Side-chain swaps in a minibinder against an AraC-like DNA-binding protein

The target is an AraC-like DNA-binding protein from Bacteroidota.

Target sequence: MSIPKDIQTVIQAPGNRNEEITRDYLAFLDQHIGELLEGRETEMLHINEIAQKLFISPVHLSNTVKLVTGRHPCYYFDLKIIQQANHLLAHTALSASEVARRLTFDPSNFLKFYKKLTGLTPTEFREGKGGDPSTTLLFVMDMHARAHQ

Starting minibinder sequence: SEEFEKEKAKIEKKFKKINKKLAKKLAKAWEEGDKKAAEKVEKQLDKLGKAFLAAMAKLYSDHGLYDEFKDFLLEVKDYGGMDNYMTHLFLR

Modelled complex:
Amino acid sequence: MSIPKDIQTVIQAPGNRNEEITRDYLAFLDQHIGELLEGRETEMLHINEIAQKLFISPVHLSNTVKLVTGRHPCYYFDLKIIQQANHLLAHTALSASEVARRLTFDPSNFLKFYKKLTGLTPTEFREGKGGDPSTTLLFVMDMHARAHQ
Amino acid sequence: SEEFEKEKAKIEKKFKKINKKLAKKLAKAWEEGDKKAAEKVEKQLDKLGKAFLAAMAKLYSDHGLYDEFKDFLLEVKDYGGMDNYMTHLFLR
């Protein structure tokens, strides 16, 4: 039983720079989404813009996150957005449109985004039609696996 | 170049408007439980994605930017395909 060679190489890499970039990206997403929900930020950044805020090229960010985690940066972007949307849908009376606007998304495009990634509309999620709420997160993982085959 | 960026922005604005109209129809179809209407709109979104790719390919070709087009295709691949790419591009 052994750790895959590429994982061992990343863990043992000098300086931990790749892990630092990946942690910075994931932390940026959490902080940025939080600031949007609290009204301190006015627009959700695209991944290219996040890379610029981290002072790295989009290609470098993508290669690094893939190296460290085995996932593209958009996987984490999508997962964190869905997690926050699900939290609002489950714990507030906000409409799907208001959830989208809190994340600075166009409501109709958000509905398309949400259903593509979870298999449910926001209304269906709130009504419990997907069963266990964690099932939507597994669906996001599966959708990304199929999209990158 | 400034001309390339102006043309790119014009293409993106055109396709964003069309995408928004289709997204509204899709939302209405799902609200009404009309699965056939939703499937029709989803096919139109697939056609929109193919048309967007063709427009971008022509843009890069018209400007002789073949290496940059390869970079664009790699970015699309990183998002998991044109449908995912456009979903993120027009999410706001």

All structures and binding outcomes described here are computed predictions, not measurements.

Round 1. The starting design, our first incumbent, receives Asp78 to Ser and Tyr79 to Met in helix 3, plus Asp83 to Val in helix 4. The predicted loss is large, and the variant cannot be placed reliably on the target. In the incumbent, binder Asp78 bonds to target Ser62 and Lys66, Tyr79 rests against target Ile47 and Cys74, and Asp83 forms salt bridges with target Lys112 and Lys116. Removing two acids and an aromatic ring together probably takes away too much, though no single swap can be blamed.

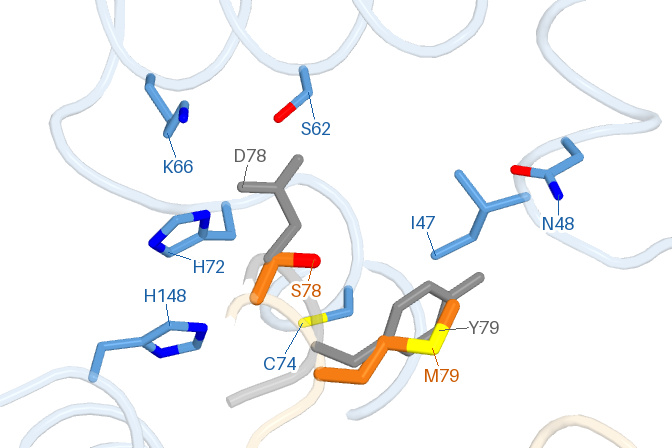
Asp78 to Ser and Tyr79 to Met laid onto the earlier pose, with old side chains gray, new ones orange, and target residues including Ile47, Ser62, Lys66 and Cys74 blue. The close-ups each come from a single predicted structure, whose polar contacts are dashed; some don't hold up in repeat predictions, and the text doesn't count them.

Round 2. Swapping Arg92 to Lys at the binder's C-terminus brings a predicted gain, and the variant becomes the incumbent. Arginine engages target Glu43, Met44, His46 and Glu49. Lysine keeps the Glu43 salt bridge, hydrogen-bonds to the backbone of target Thr42 and lies against target Thr104. The slimmer side chain may fit better here while still supplying a positive charge.

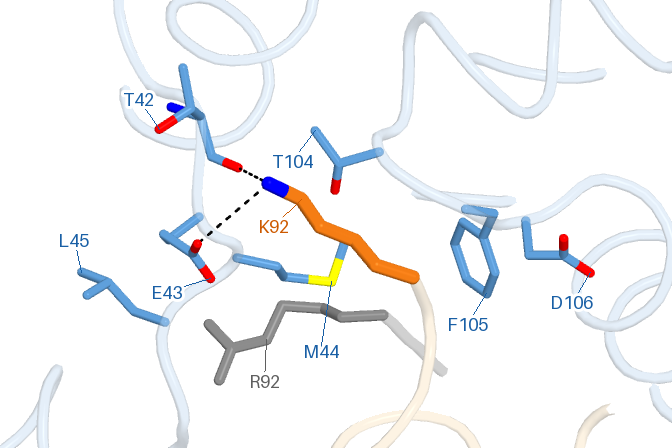
Arg92 to Lys, with target Thr42, Glu43, Met44 and Thr104.

Round 3. With Asn19 to Leu in helix 1, the design underperforms heavily in silico and is set aside. Asparagine hydrogen-bonds to target Asn109, which a leucine side chain cannot do. A nonpolar group may be poorly suited to this polar neighbor, but the variant has no dependable pose in which to check that.

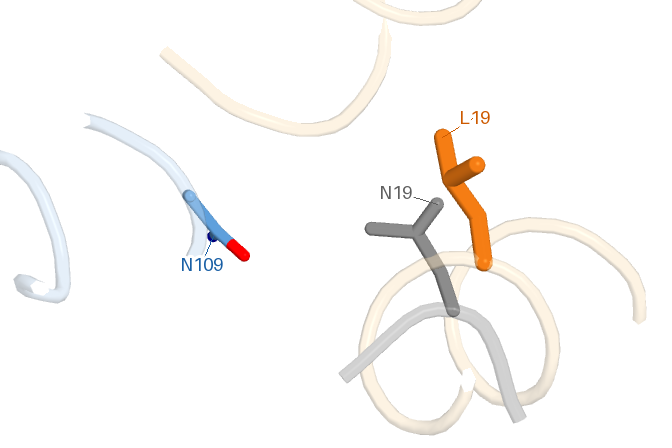
Asn19 to Leu, with target Asn109.

Round 4. Ala23 to Leu in helix 1 is paired with Leu91 to Arg in the C-terminal tail. The pair outperforms the incumbent in silico, and both swaps carry forward. Leu23 keeps alanine's contacts with target Ser108 and Asn109 and also reaches Lys112. Arg91 retains leucine's packing against target Met44, Thr104 and Phe105, while adding hydrogen bonds to the Met44 backbone and to both backbone and side chain of Thr104. Arginine's long stem can stand in for leucine while its tip finds polar partners, but either swap could account for the gain.

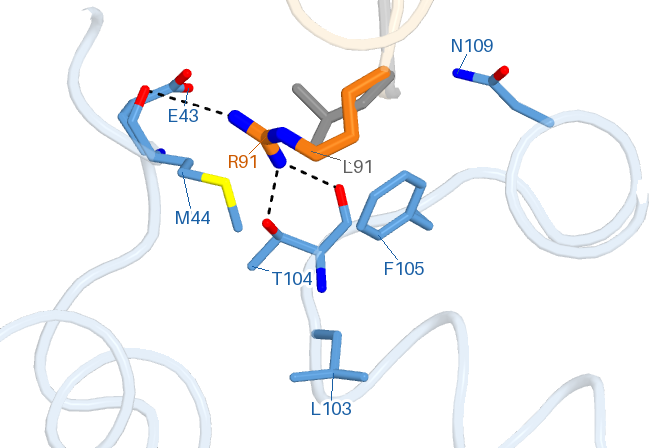
Leu91 to Arg, with target Met44, Thr104, Phe105 and Asn109.

Round 5. Leu45 to Tyr in helix 2 and His88 to Met in helix 4 produce a large predicted loss, so neither is kept. Tyrosine touches target Lys112 just as leucine does. Methionine gives up histidine's hydrogen bond to target Asp78 and its contact with Cys74, settling against target Phe105 and Phe113 instead. Binder Asp78 and Tyr79 also lose contacts with Cys74. Histidine may help seat this part of the binder, although the tyrosine could share the blame.

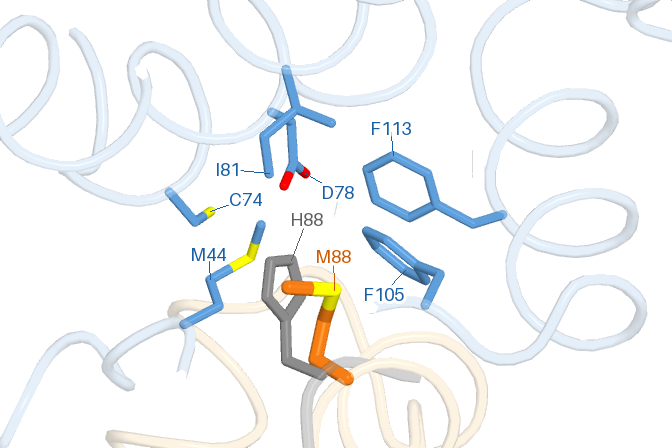
His88 to Met, with target Cys74, Asp78, Phe105 and Phe113.

Round 6. Next come Glu75 to Gln in helix 3 and Asn84 to His in helix 4. The prediction is essentially unchanged, and the incumbent stays. Position 75 only grazes the target with either residue. His84 preserves asparagine's hydrogen bond to target Asp78 and adds packing against target Phe113, Lys116 and Leu117. Losses elsewhere, including the hold of binder Asp78 on target Pro73 and Cys74, may cancel that benefit.

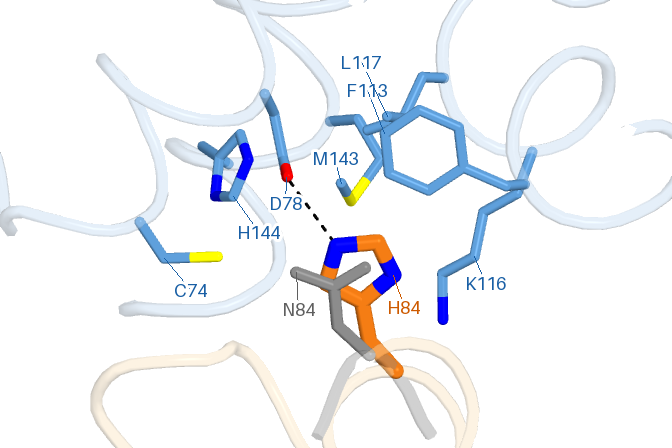
Asn84 to His, with target Asp78, Phe113, Lys116 and Leu117.

Round 7. A single swap in helix 4, Thr87 to Ile, underperforms in silico and is not adopted in this round. Both residues make a backbone hydrogen bond to target Asn109 and touch target Phe113, and isoleucine also reaches Lys112. Replacing the hydroxyl with hydrocarbon adds packing, so the contacts do not explain the loss.

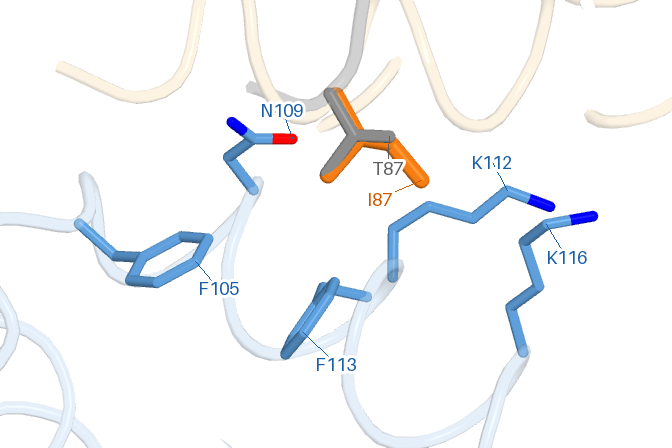
Thr87 to Ile, with target Asn109, Lys112 and Phe113.

Round 8. At the same position, Thr87 to Phe gives a large predicted loss and is dropped. The new residue keeps threonine's contacts and adds one with target Phe105, but binder Arg91 loses both its hydrogen bonds and its packing with target Thr104. The bulky ring plausibly crowds the surface that the binder's tail uses, gaining a contact at a neighbor's expense.

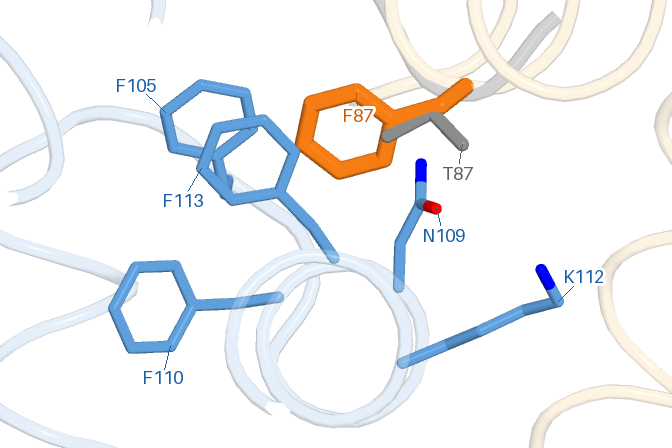
Thr87 to Phe, with target Phe105, Asn109 and Phe113.

Round 9. This round combines Leu23 to Lys and Ala27 to Ser in helix 1 with Asp83 to Glu in helix 4. In silico, the variant falls far short of the incumbent, which stays. Lys23 keeps leucine's packing and adds a hydrogen bond to target Asn109, position 27 remains marginal, and Glu83 preserves the salt bridges to target Lys112 and Lys116. These contacts offer little explanation. Repulsion may contribute, since Lys23 lies against target Lys112 and binder Lys77 now sits near target Lys66.

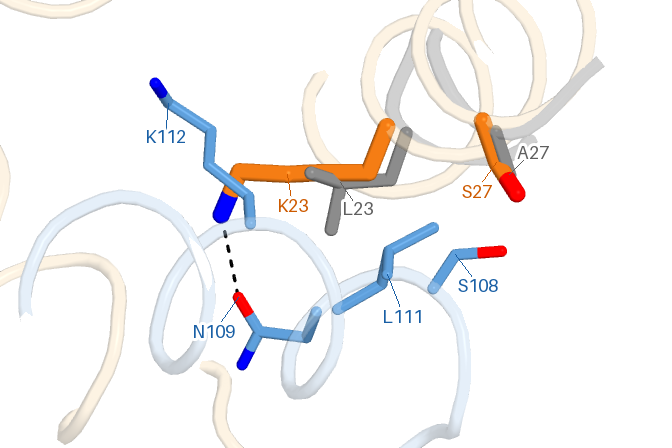
Leu23 to Lys and Ala27 to Ser, with target Ser108, Asn109, Leu111 and Lys112.

Round 10. Trp30 to Arg in helix 1 is tried alongside Asn84 to His. The result is a large predicted loss with no trustworthy pose, and the incumbent holds. Tryptophan covers target Leu111, Lys112 and Lys115, while Asn84 bonds to target Asp78. Because His84 is tolerated in round 6, suspicion falls on the arginine, which would bring a positive charge to two target lysines. That swap is not tested alone, however.

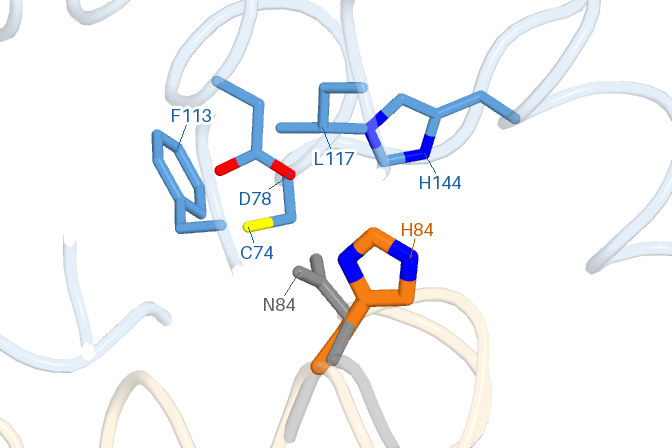
Asn84 to His laid onto the earlier pose, with target Cys74, Asp78, Phe113 and Leu117.

Round 11. Lys24 to Met in helix 1 leaves the prediction about level and is not retained. Either side chain only skims target Ser108, and the one addition is a contact between binder Lys20 and target Asp106. Position 24 seems too peripheral for the removal of its charge to matter.

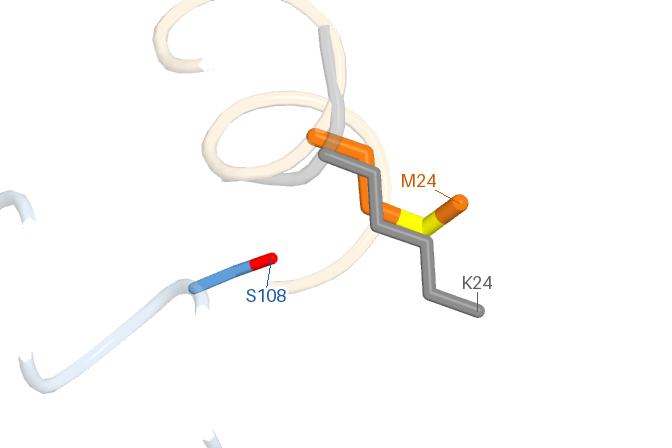
Lys24 to Met, with target Ser108.

Round 12. Helix 3 takes three swaps: Leu74 to Phe, Glu75 to Arg and Asp78 to Glu. Together they roughly tie with the incumbent in silico and do not replace it. Two formerly marginal positions now make contact, Phe74 with target Pro58 and Val59, and Arg75 with target Asn48. The longer Glu78 gives up aspartate's contacts with target Ser62, Lys66, Pro73 and Cys74, making a backbone hydrogen bond to target His148 instead. The helix appears to exchange one set of contacts for another of similar worth.

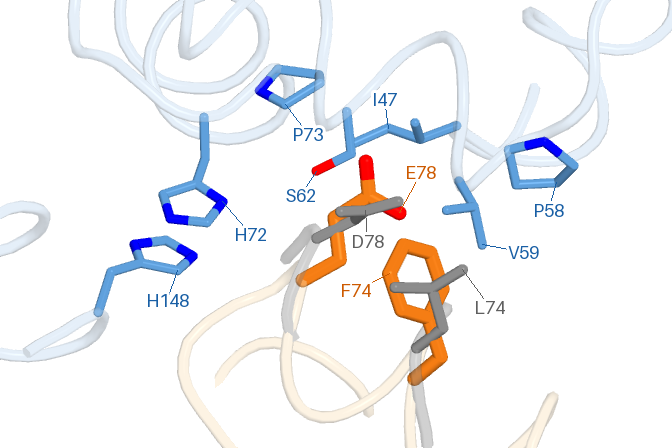
Asp78 to Glu and Leu74 to Phe, with target Pro58, Val59, Ser62, Pro73 and His148.

Round 13. Gly80 to Glu, in the loop before helix 4, accompanies Lys92 to Arg. This variant underperforms in silico and is discarded. Where glycine hardly meets the target, glutamate lies against target His72 and hydrogen-bonds to His144 and His148. Arg92 touches target Thr104 but lacks lysine's bonds to Thr42 and Glu43. Round 2 suggests that the return to arginine is costly, though losing a flexible loop glycine could matter too.

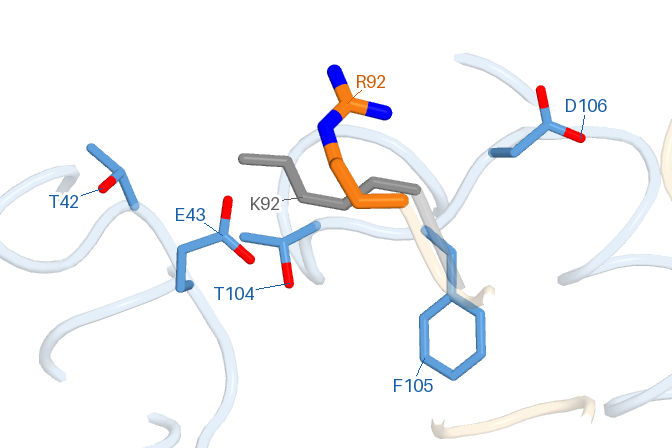
Lys92 to Arg, with target Thr42, Glu43 and Thr104.

Round 14. Swapping Trp30 to Asp makes no appreciable predicted difference, so tryptophan stays. The ring's packing against target Leu111, Lys112 and Lys115 gives way to a salt bridge with Lys115. Lysine has both a hydrocarbon stem and a charged tip, which may be why this patch accepts either a ring or an acid. That reading also fits the suspected repulsion of arginine in round 10.

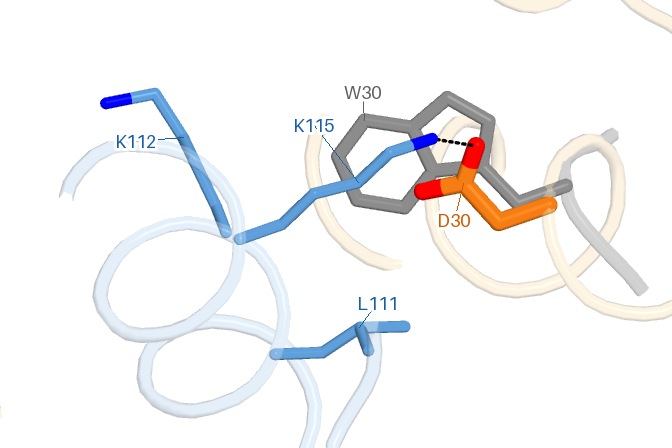
Trp30 to Asp, with target Leu111, Lys112 and Lys115.

Round 15. At the end of helix 4, Phe90 to Met causes a large predicted loss and is rejected. The backbone hydrogen bond from this position to target Asn109 disappears, and neighboring Arg91 lets go of target Thr104. Since phenylalanine contacts the target through its backbone, the ring probably acts indirectly, holding the helix end and tail in position.

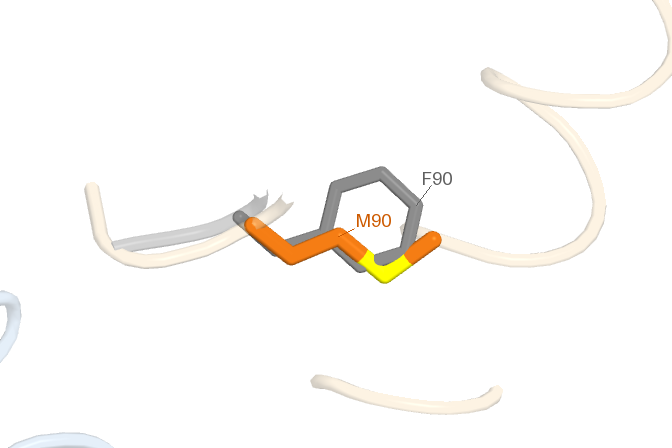
Phe90 to Met, with no target residue near enough to be drawn.

Round 16. Tyr79 to Asn in helix 3 is combined with Phe90 to Met. The design underperforms severely in silico, with no convincing placement on the target, and the incumbent remains. Tyrosine hydrogen-bonds to target His46 and the Ile47 backbone while nestling against Ile47 and Cys74, a span that the short asparagine is unlikely to cover. Met90 alone already brings a large loss, so the cost of Asn79 cannot be separated out.

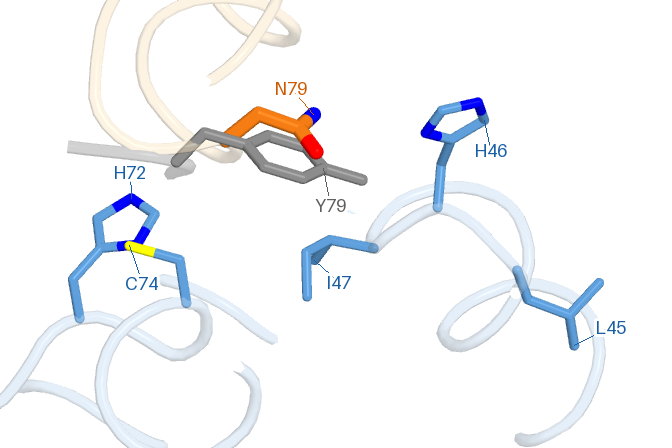
Tyr79 to Asn, with target His46, Ile47 and Cys74.

Round 17. Asp83 to Ser in helix 4 yields a predicted loss, and aspartate is kept. Salt bridges to target Lys112 and Lys116 are reduced to a hydrogen bond with Lys112. Binder Thr87 also gains a bond to that lysine, but neutral hydroxyls appear to be an incomplete substitute for a negative charge between two positive ones.

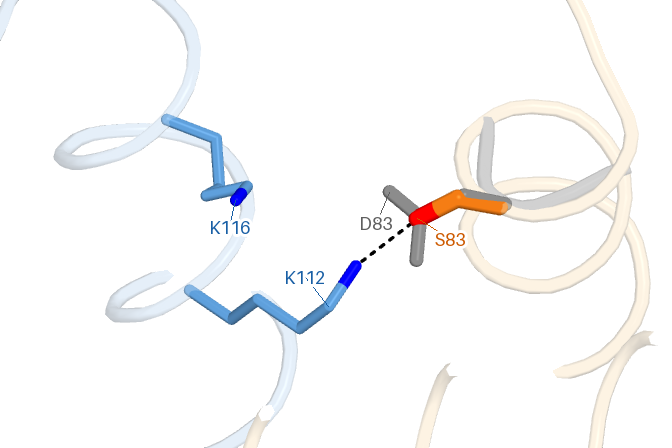
Asp83 to Ser, with target Lys112 and Lys116.

Round 18. The swaps are Asn19 to Arg in helix 1, Lys77 to Glu in helix 3 and Thr87 to Ile in helix 4. The combination outperforms the incumbent in silico and replaces it. Asn19 has no stable target contact by this stage, whereas the longer arginine hydrogen-bonds to target Asn109. Like the lysine it replaces, Glu77 only brushes the target, but its charge may better suit nearby target Lys66. Ile87 again adds packing against target Lys112, which gains a salt bridge with binder Glu42 and loses contact with binder Leu26 and Leu45. Since Ile87 alone underperforms in round 7, the gain probably comes from one or both of the other swaps, or from the combination.

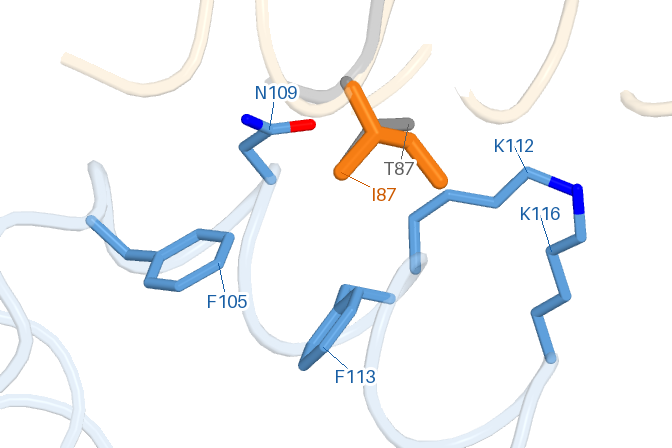
Thr87 to Ile, with target Phe105, Asn109, Lys112, Phe113 and Lys116.

The round 18 design is the best overall. It far outperforms the starting design in silico, and its interface is predicted with confidence. It carries Asn19 to Arg, Ala23 to Leu, Lys77 to Glu, Thr87 to Ile, Leu91 to Arg and Arg92 to Lys.

Final minibinder sequence: SEEFEKEKAKIEKKFKKIRKKLLKKLAKAWEEGDKKAAEKVEKQLDKLGKAFLAAMAKLYSDHGLYDEFKDFLLEVEDYGGMDNYMIHLFRK

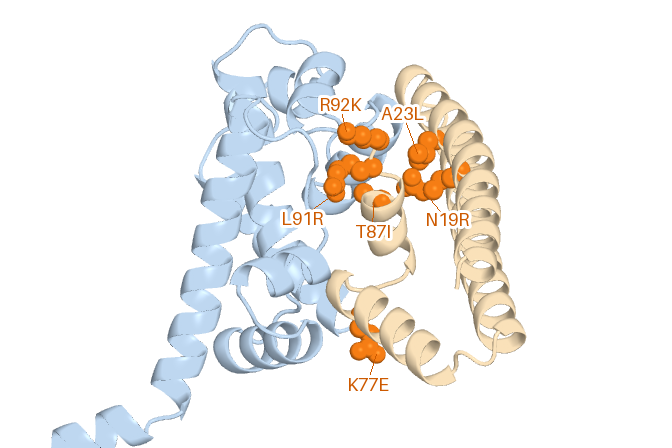
The whole final complex, with the target pale blue, the binder pale orange and the side chains that differ from the start as orange spheres.

Along the target helix that bears Asn109, Lys112, Lys115 and Lys116, the predictions favor a binder that mixes packing with complementary polar groups. That means a hydrogen-bond donor at binder position 19, leucine at 23, tryptophan or aspartate at 30, and aspartate at 83, with Glu42 offering a further acid. Nearby, binder Lys20 pairs with target Asp106.

Against the target loops around Glu43 and Thr104, the favored binder ends in Phe90, Arg91 and Lys92: a ring that seems to position the tail, a long side chain that both packs and hydrogen-bonds, and a slim positive one. Around target Ile47, Cys74 and Asp78, the best design keeps an aromatic Tyr79 and polar residues at 84 and 88. The binder's own Asp78 contributes there too, though glutamate is tolerated alongside larger residues at 74 and 75.

The predictions disfavor leucine at binder position 19, serine at 83, phenylalanine at 87 and methionine at 90, and they favor isoleucine at 87 only in the company of other swaps. Less certainly, because the evidence comes from combined swaps, they advise against removing Tyr79 or His88 and against placing positive charges beside the target's lysines.